How can a protein grip a surface where acidic, basic and greasy side chains lie close together? Burying the greasy parts is favorable, but stripping water from a charge is costly unless a partner replaces it. That is the problem posed by this site on a bacterial DUF4833 domain-containing protein, and the binder facing it is a nanobody.

Target sequence: MRTTAILAALMAAASAAAAQTGQPLFHIERTMNANKLYYEANVGTDGKIDPKDPVRAYWIMWAKDPSGKTTEGLNLIERTKVYGFNVLPDKSGKHHNMALKPFKERLIKVYLAEGKARAEMIIDGRPSYFSRMHIFSKGNSKPDSIKLHGTDVELGTKTYELFIPKKD

Starting nanobody: QVQLQESGGGLVQPGGSLRLSCAASGSLSGKYYMGWYRQAPGKQREPVAISYNVDSSDYAEPVKGRFTISRDNAQNKVYLQMNSLKPEDTAVYYCWLRFLRTWDESWGQGTQVTVSS

Modelled complex:
Amino acid sequence: MRTTAILAALMAAASAAAAQTGQPLFHIERTMNANKLYYEANVGTDGKIDPKDPVRAYWIMWAKDPSGKTTEGLNLIERTKVYGFNVLPDKSGKHHNMALKPFKERLIKVYLAEGKARAEMIIDGRPSYFSRMHIFSKGNSKPDSIKLHGTDVELGTKTYELFIPKKD
Amino acid sequence: QVQLQESGGGLVQPGGSLRLSCAASGSLSGKYYMGWYRQAPGKQREPVAISYNVDSSDYAEPVKGRFTISRDNAQNKVYLQMNSLKPEDTAVYYCWLRFLRTWDESWGQGTQVTVSS
Repeated sequence: MRTTAILAALMAAASAAAAQTGQPLFHIERTMNANKLYYEANVGTDGKIDPKDPVRAYWIMWAKDPSGKTTEGLNLIERTKVYGFNVLPDKSGKHHNMALKPFKERLIKVYLAEGKARAEMIIDGRPSYFSRMHIFSKGNSKPDSIKLHGTDVELGTKTYELFIPKKD
Repeated sequence: QVQLQESGGGLVQPGGSLRLSCAASGSLSGKYYMGWYRQAPGKQREPVAISYNVDSSDYAEPVKGRFTISRDNAQNKVYLQMNSLKPEDTAVYYCWLRFLRTWDESWGQGTQVTVSS
């Protein structure tokens, strides 16, 4: 959570403990980085994904806090480029279409199923609840490979795919 | 729009085999998955086997190693070979089709499979 949102969320949580403000979707982890980036659906008290701000992202700062309780918001470069995303409602009304800015090849569908937020992606040719992305890189901006992890939406079996980005 | 027609159900003894067929017709533009679900009396409908394409499929745990799904994209058909049948396999089996992009689903009428000694 961002610092401003943390203060507001803490005050709201104290007065309305059952309010749903974020439901987990997936996280991104990177080789040589203990910190992990989490993406959540913003679900209002009306039980709907917030149309103004459907998805939020934040770091869990394991590197400086081994308890995992310290969070940080994304900085400008992270929000606009490296870990940024676009989310728009689909005209069908059934979901939002989400795309990670540096990984636009894989559309993510965000929706509620039986009150639970879901991020659905095609992984290994299979519609999957997307849970985790691992980025392998040698300490600079371009990844060597990306591993996608999920669970088949129909059968509940694990899915994964190794994606090799194209080189210029 | 899309119609699914199952065939091949029937009564069989435990240990026996059956082969189910499903033909899809109608508006079949775009990529789609085909598969089989089943519903036993008093239970919820559950997935059995899914063909993601001609070379990719997966199975529910109770049927792995006994059932084989196969697909003929040219004829828009899917098949379920059911071997080593058990009384627990007794159910109405439904053909299922889902379009990748739109999420539209179609269901067949169902075909009864009864495994009884």

Residues are numbered sequentially along each chain, not by an antibody scheme. Every structure and outcome here is a computed view of the interface, and none is a laboratory measurement.

The nanobody's binding loops, CDR1, CDR2 and CDR3, meet a patch of target strands and loops. CDR2 faces the region around target Arg126 and Leu155, while CDR3 reaches toward target Lys109 and Glu120. Each round makes one or more swaps in the current lead, the best design so far.

## Round 1: position 33

Problem: Would replacing the starting design with its Tyr33→Gln variant improve predicted binding?

Solution: No, it is a large setback. In CDR1, Tyr33 rests against target Pro127 and hydrogen-bonds to the backbone of target Gly125. With glutamine, no reliable binding mode emerges. Aromatic rings pack well on proline, so this design may depend on that support.

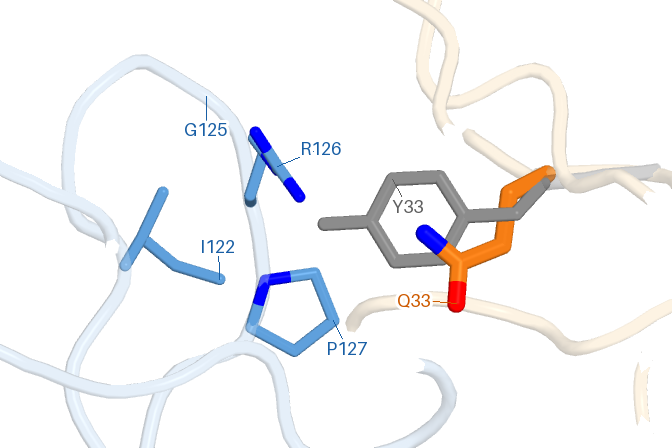
Tyr33→Gln is overlaid near target Gly125 and Pro127, with the old side chain gray, the new one orange and target residues blue. Here and below, any dashes link polar atoms that lie close in one sampled model; the text counts only contacts that most of the models share.

## Round 2: positions 33, 56 and 101

Problem: Suppose we introduce Tyr33→Gln/Ser56→Arg/Arg101→Glu. What happens to predicted binding?

Solution: It increases, and this variant becomes the current lead. Gln33 touches target Pro127 but lacks the bond to Gly125. In CDR2, Ser56 had no stable partner, whereas Arg56 forms a salt bridge with target Asp124. In CDR3, Glu101 preserves a backbone hydrogen bond to target Lys109 and may suit that positive neighbor better than arginine. Since Gln33 alone fares badly, one or both companions probably compensate, but we cannot say which.

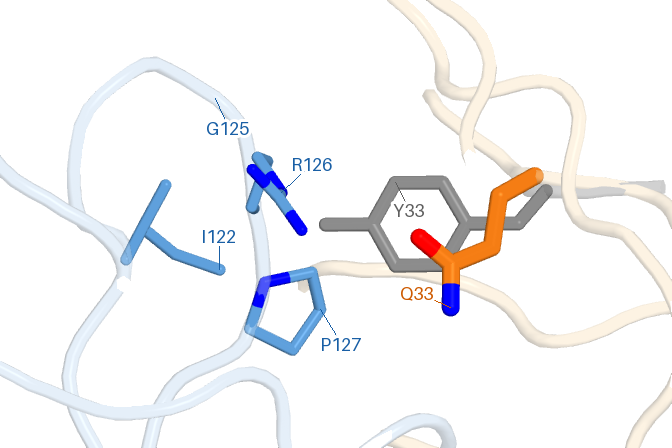
Tyr33→Gln is shown with target Ile122, Gly125, Arg126 and Pro127.

## Round 3: positions 54, 59 and 101

Problem: Could Val54→Ile/Tyr59→Pro/Glu101→Asp strengthen the modelled interaction?

Solution: No, it likely weakens it greatly. In the current lead, CDR2's Val54 lies against target Gly125, Tyr59 grazes target Leu155 and Thr157, and Glu101 bonds to target Lys109. The variant has no dependable placement. Proline restricts the backbone and could distort CDR2, but the added bulk at 54 or the shorter acid at 101 could also contribute.

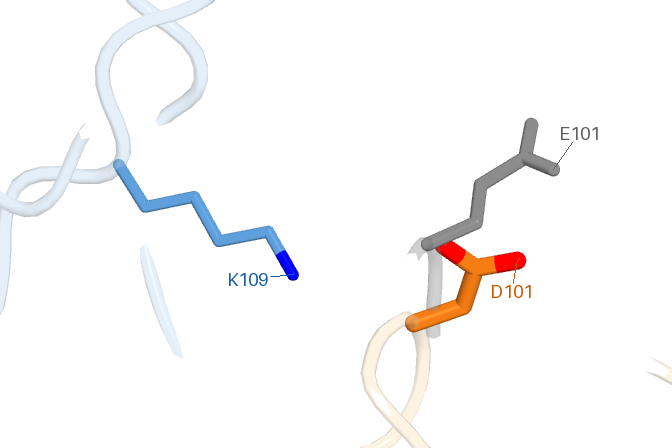
Glu101→Asp is shown beside target Lys109.

## Round 4: position 50

Problem: Is the Ile50→Leu variant predicted to retain, exceed or fall short of the current lead's binding?

Solution: It falls short. Both side chains pack against target Glu154 and Leu155 from CDR2, but framework Pro47 loses touch with target Glu154 in the variant. Leucine has isoleucine's size and branches farther from the backbone, which suggests that exact shape matters here.

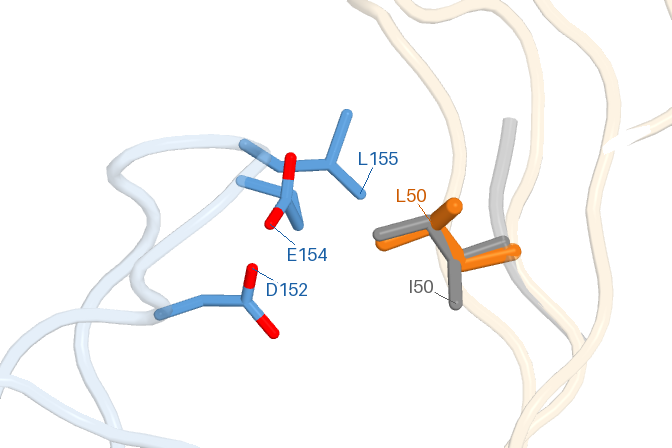
Ile50→Leu is shown with target Asp152, Glu154 and Leu155.

## Round 5: positions 56, 58 and 102

Problem: Would trading the current lead for Arg56→Leu/Asp58→Tyr/Thr102→Arg improve the computed binding?

Solution: No, it is a major setback, with no credible complex predicted. Two CDR2 charges disappear: Arg56, which pairs with target Asp124, and Asp58, which pairs with target Arg126 and hydrogen-bonds to Thr157. In CDR3, position 102 only brushes target Lys109, and arginine could repel it. Any of these could hurt.

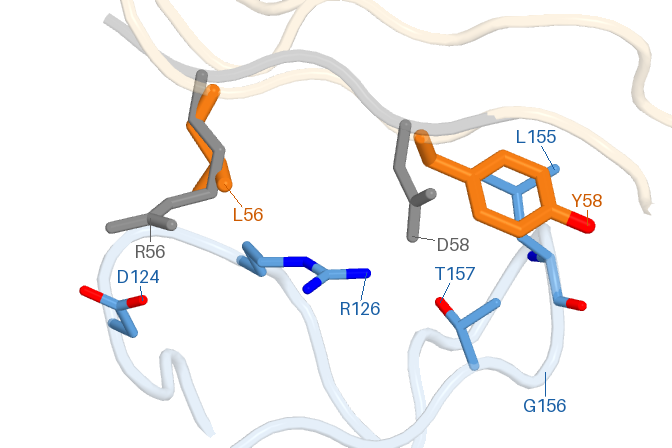
Asp58→Tyr and Arg56→Leu are overlaid near target Asp124, Arg126 and Thr157.

## Round 6: position 98

Problem: If we make Arg98→Lys, how does predicted binding respond?

Solution: It increases, and the swap is carried forward into the current lead. Arg98 in CDR3 forms salt bridges with target Glu120 and Glu154, while lysine keeps only the one to Glu154. Nearby, binder Leu100 gains a backbone hydrogen bond to target Lys109, although Pro47 leaves target Glu154. The slimmer cation may let the loop settle better, so salt bridges alone are a poor guide.

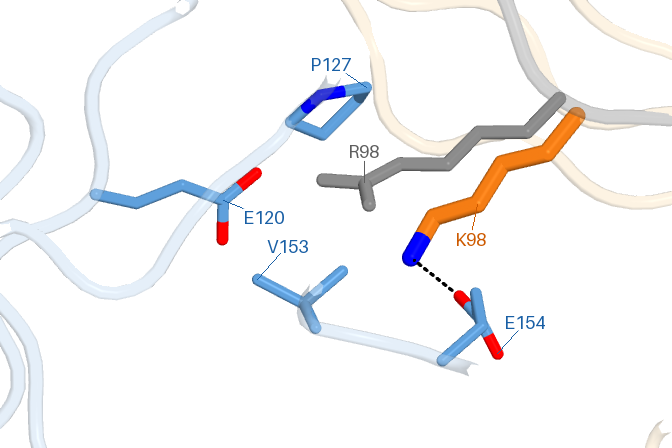
Arg98→Lys is shown with target Glu120 and Glu154.

## Round 7: position 50

Problem: Could Ile50→Phe boost the binder's predicted affinity?

Solution: No, it likely reduces it sharply. Phenylalanine still meets target Glu154 and Leu155, but other CDR2 packing is lost: Tyr52 with target Asp152, Val54 with target Gly125, and Asp58 with target Thr157. The larger ring may prop the loop away from the surface.

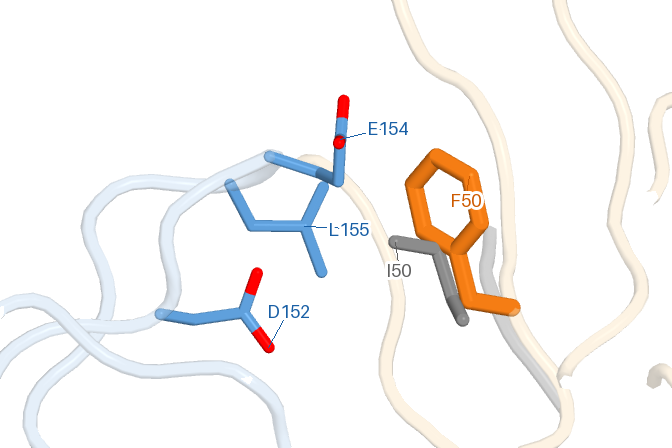
Ile50→Phe is shown with target Asp152, Glu154 and Leu155.

## Round 8: positions 31, 52 and 56

Problem: Does Lys31→Ile/Tyr52→Lys/Arg56→Ser match, exceed or fall short of the current lead in modelled binding?

Solution: It falls far short, and its placement is uncertain. Lys31 in CDR1 has no lasting target contact to lose. Tyr52 in CDR2, however, hydrogen-bonds to target Arg126 and Asp152 and packs against both, as well as Pro127. Serine at 56 also gives up the charge that pairs with target Asp124. This round cannot separate the costs.

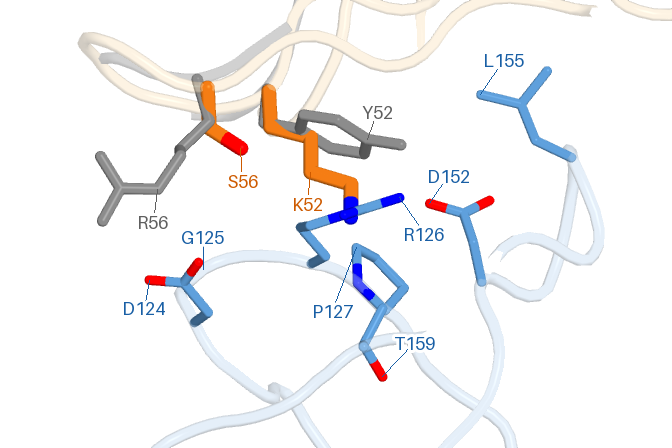
Tyr52→Lys and Arg56→Ser are overlaid near target Asp124, Arg126, Pro127 and Asp152.

## Round 9: position 103

Problem: Would the Trp103→Ile variant be a better predicted binder than the current lead?

Solution: No, it is a setback. From CDR3, Trp103 spreads across target Lys94, His95, Lys109, Tyr111 and Glu120, and hydrogen-bonds to that glutamate. Isoleucine reaches only His95, Lys109 and Tyr111, and has no side-chain donor. Binder Lys98 picks up target Glu120, but Asp58 loses its bond to target Thr157. This broad patch appears to favor a broad ring.

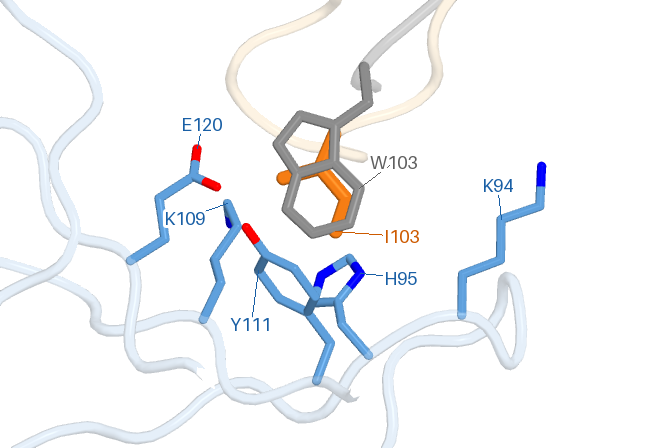
Trp103→Ile is shown with target Lys94, His95, Lys109, Tyr111 and Glu120.

## Round 10: position 52

Problem: Suppose we introduce Tyr52→Ile. What is binding expected to do?

Solution: It is expected to decrease. Isoleucine still touches target Arg126, but gives up both of tyrosine's hydrogen bonds and its packing on target Pro127 and Asp152. Binder Arg56 also ends up near the like charge of target Arg126. A greasy side chain seems unable to replace a ring with a polar tip.

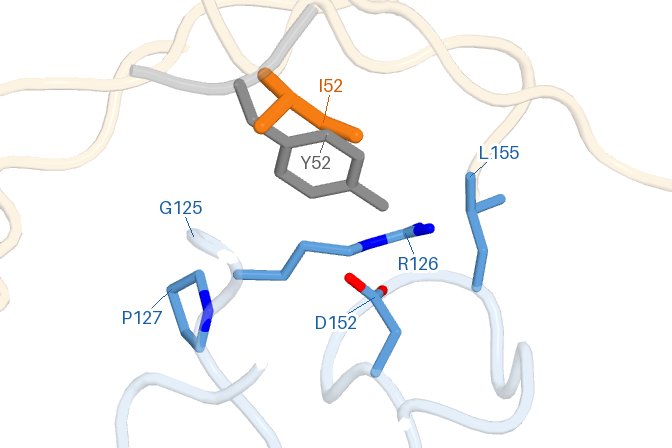
Tyr52→Ile is shown with target Arg126, Pro127 and Asp152.

## Round 11: position 52

Problem: Could Tyr52→Lys on its own tighten predicted binding?

Solution: No, it likely loosens it severely, leaving no trustworthy docked arrangement. Lysine might in principle pair with target Asp152, but it would also bring a positive charge beside target Arg126 and remove the ring's packing. This swap alone is enough to cause a drop like that of round 8.

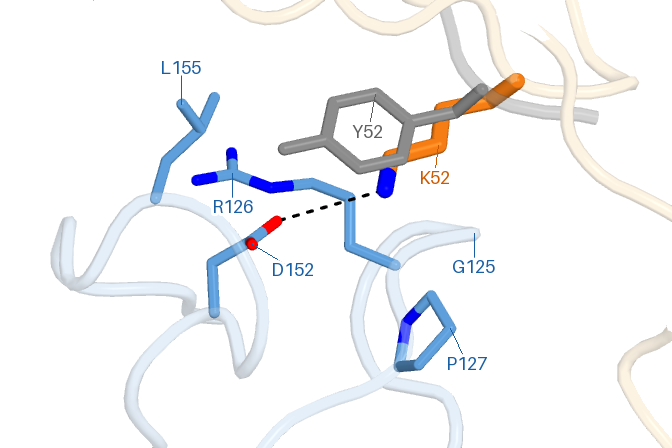
Tyr52→Lys is shown with target Arg126, Pro127 and Asp152.

## Round 12: positions 50, 52 and 103

Problem: Should we expect Ile50→Leu/Tyr52→Glu/Trp103→Tyr to retain, exceed or fall short of the current lead's binding?

Solution: It is predicted to fall well short, without a convincing fit. Leu50 was already unfavorable alone. Glu52 removes the ring and puts an acid near target Asp152, while Tyr103 offers less surface to the patch around target Tyr111. The blame cannot be assigned to one swap.

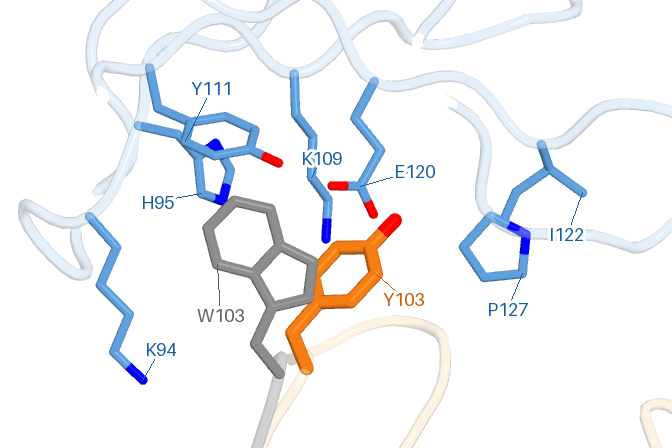
Trp103→Tyr is overlaid near target His95, Lys109, Tyr111 and Glu120.

## Round 13: positions 56, 58 and 98

Problem: Would moving to Arg56→Lys/Asp58→Glu/Lys98→Glu improve the modelled binding?

Solution: No, it is a large setback. The nanobody docks differently, abandoning these positions' salt bridges to target Asp124, Arg126 and Glu154. Lys56 now pairs with target Asp53 but sits near Arg79, Glu58 skims target Leu76 and Arg79, and Glu98 pairs with target Lys101. Reversing the charge that faced target Glu154 is a plausible cause, though it is not tested alone.

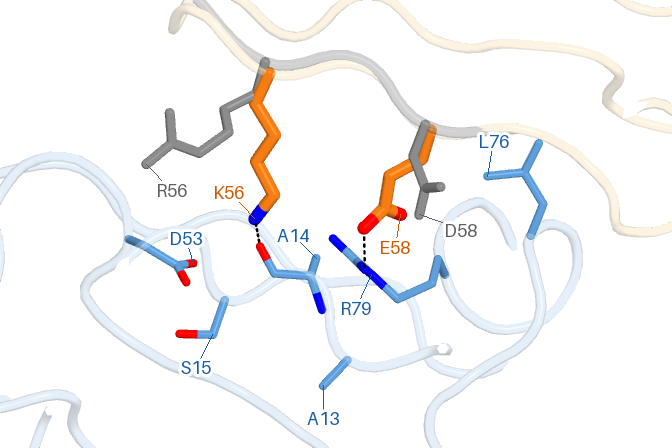
Asp58→Glu and Arg56→Lys are shown on superimposed binders near target Asp53, Leu76 and Arg79.

## Round 14: position 58

Problem: If we make Asp58→Gln, what happens to computed binding?

Solution: It decreases. Glutamine still lies against target Arg126 but cannot form aspartate's salt bridge. The hydrogen bond to target Thr157 goes too, along with packing on Thr157 and Leu155. A short, charged side chain appears to serve this corner better than a longer, neutral one.

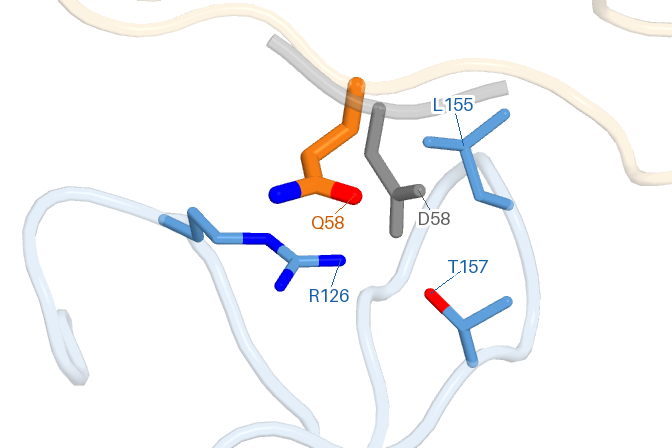
Asp58→Gln is shown with target Arg126, Leu155 and Thr157.

## Round 15: position 50

Problem: Could Ile50→Asn raise predicted affinity?

Solution: No, it likely lowers it. Polar asparagine makes only glancing contact with target Glu154 and Leu155. Binder Tyr52 loses its hydrogen bond to target Arg126, while Gln33 and Val54 slip off target Pro127 and Gly125. Isoleucine's nonpolar packing may help seat its neighbors.

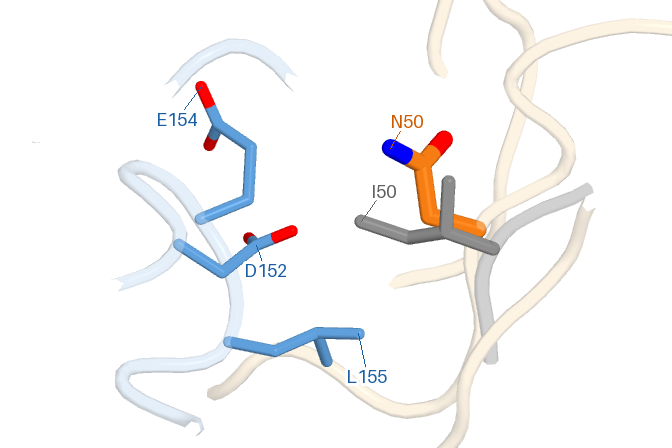
Ile50→Asn is shown with target Asp152, Glu154 and Leu155.

## Round 16: position 50

Problem: Is Ile50→Trp predicted to equal, exceed or fall short of the current lead's binding?

Solution: It falls far short, and no clear binding mode remains. The space that isoleucine fills against target Glu154 and Leu155 is probably too small for tryptophan's double ring, consistent with the phenylalanine result.

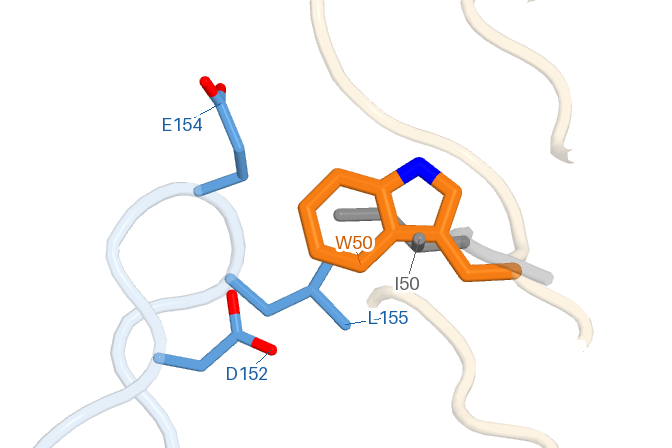
Ile50→Trp is shown with target Asp152, Glu154 and Leu155.

## Round 17: position 52

Problem: Would exchanging the current lead for Tyr52→His improve predicted binding?

Solution: No, it is a setback. Histidine packs on target Arg126 but makes neither of tyrosine's hydrogen bonds, probably because it is shorter. Binder Arg56 and Asp58 now approach like charges, target Arg126 and Asp152 respectively, and Asp58 loses target Thr157. Being aromatic and polar is apparently not enough without the reach.

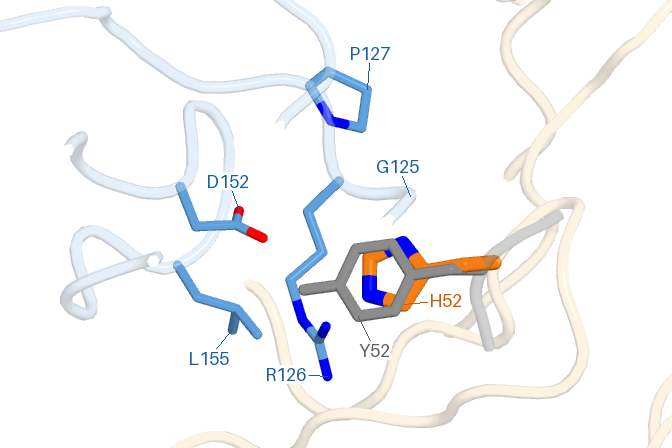
Tyr52→His is shown with target Arg126, Pro127 and Asp152.

## What the predictions favor

The best design overall comes from round 6 and carries Tyr33→Gln/Ser56→Arg/Arg98→Lys/Arg101→Glu. It is predicted to bind far better than the start, through a confidently modelled interface.

Final nanobody: QVQLQESGGGLVQPGGSLRLSCAASGSLSGKYQMGWYRQAPGKQREPVAISYNVDRSDYAEPVKGRFTISRDNAQNKVYLQMNSLKPEDTAVYYCWLKFLETWDESWGQGTQVTVSS

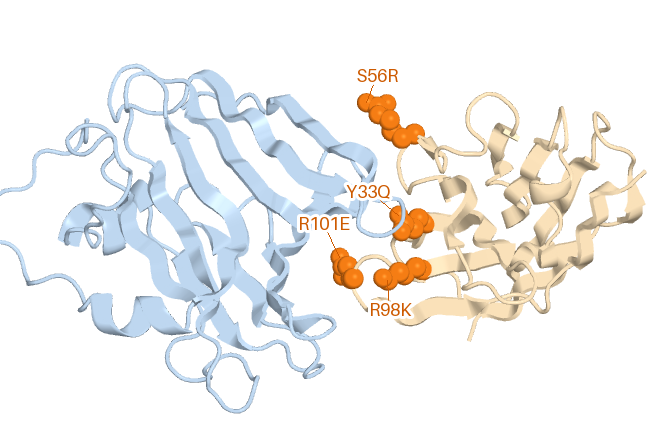
The final complex shows the target in pale blue, the binder in pale orange and the side chains changed from the start as orange spheres.

The predictions favor three kinds of packing: compact, nonpolar isoleucine at binder position 50 against target Glu154 and Leu155; tyrosine at 52, spanning target Arg126 and Asp152; and tryptophan at 103 across the patch around target Tyr111.

Around these, they favor matched charges, with aspartate at 58 for target Arg126 and lysine at 98 for target Glu154. Arg56, facing target Asp124, and Glu101, beside target Lys109, belong to the best design, but their separate contributions are unknown. Gln33 is supported only in their company.

The models argue against large rings or a small polar residue at 50, against shortening or charging 52, against neutralizing 58, and against shrinking 103 to an aliphatic side chain.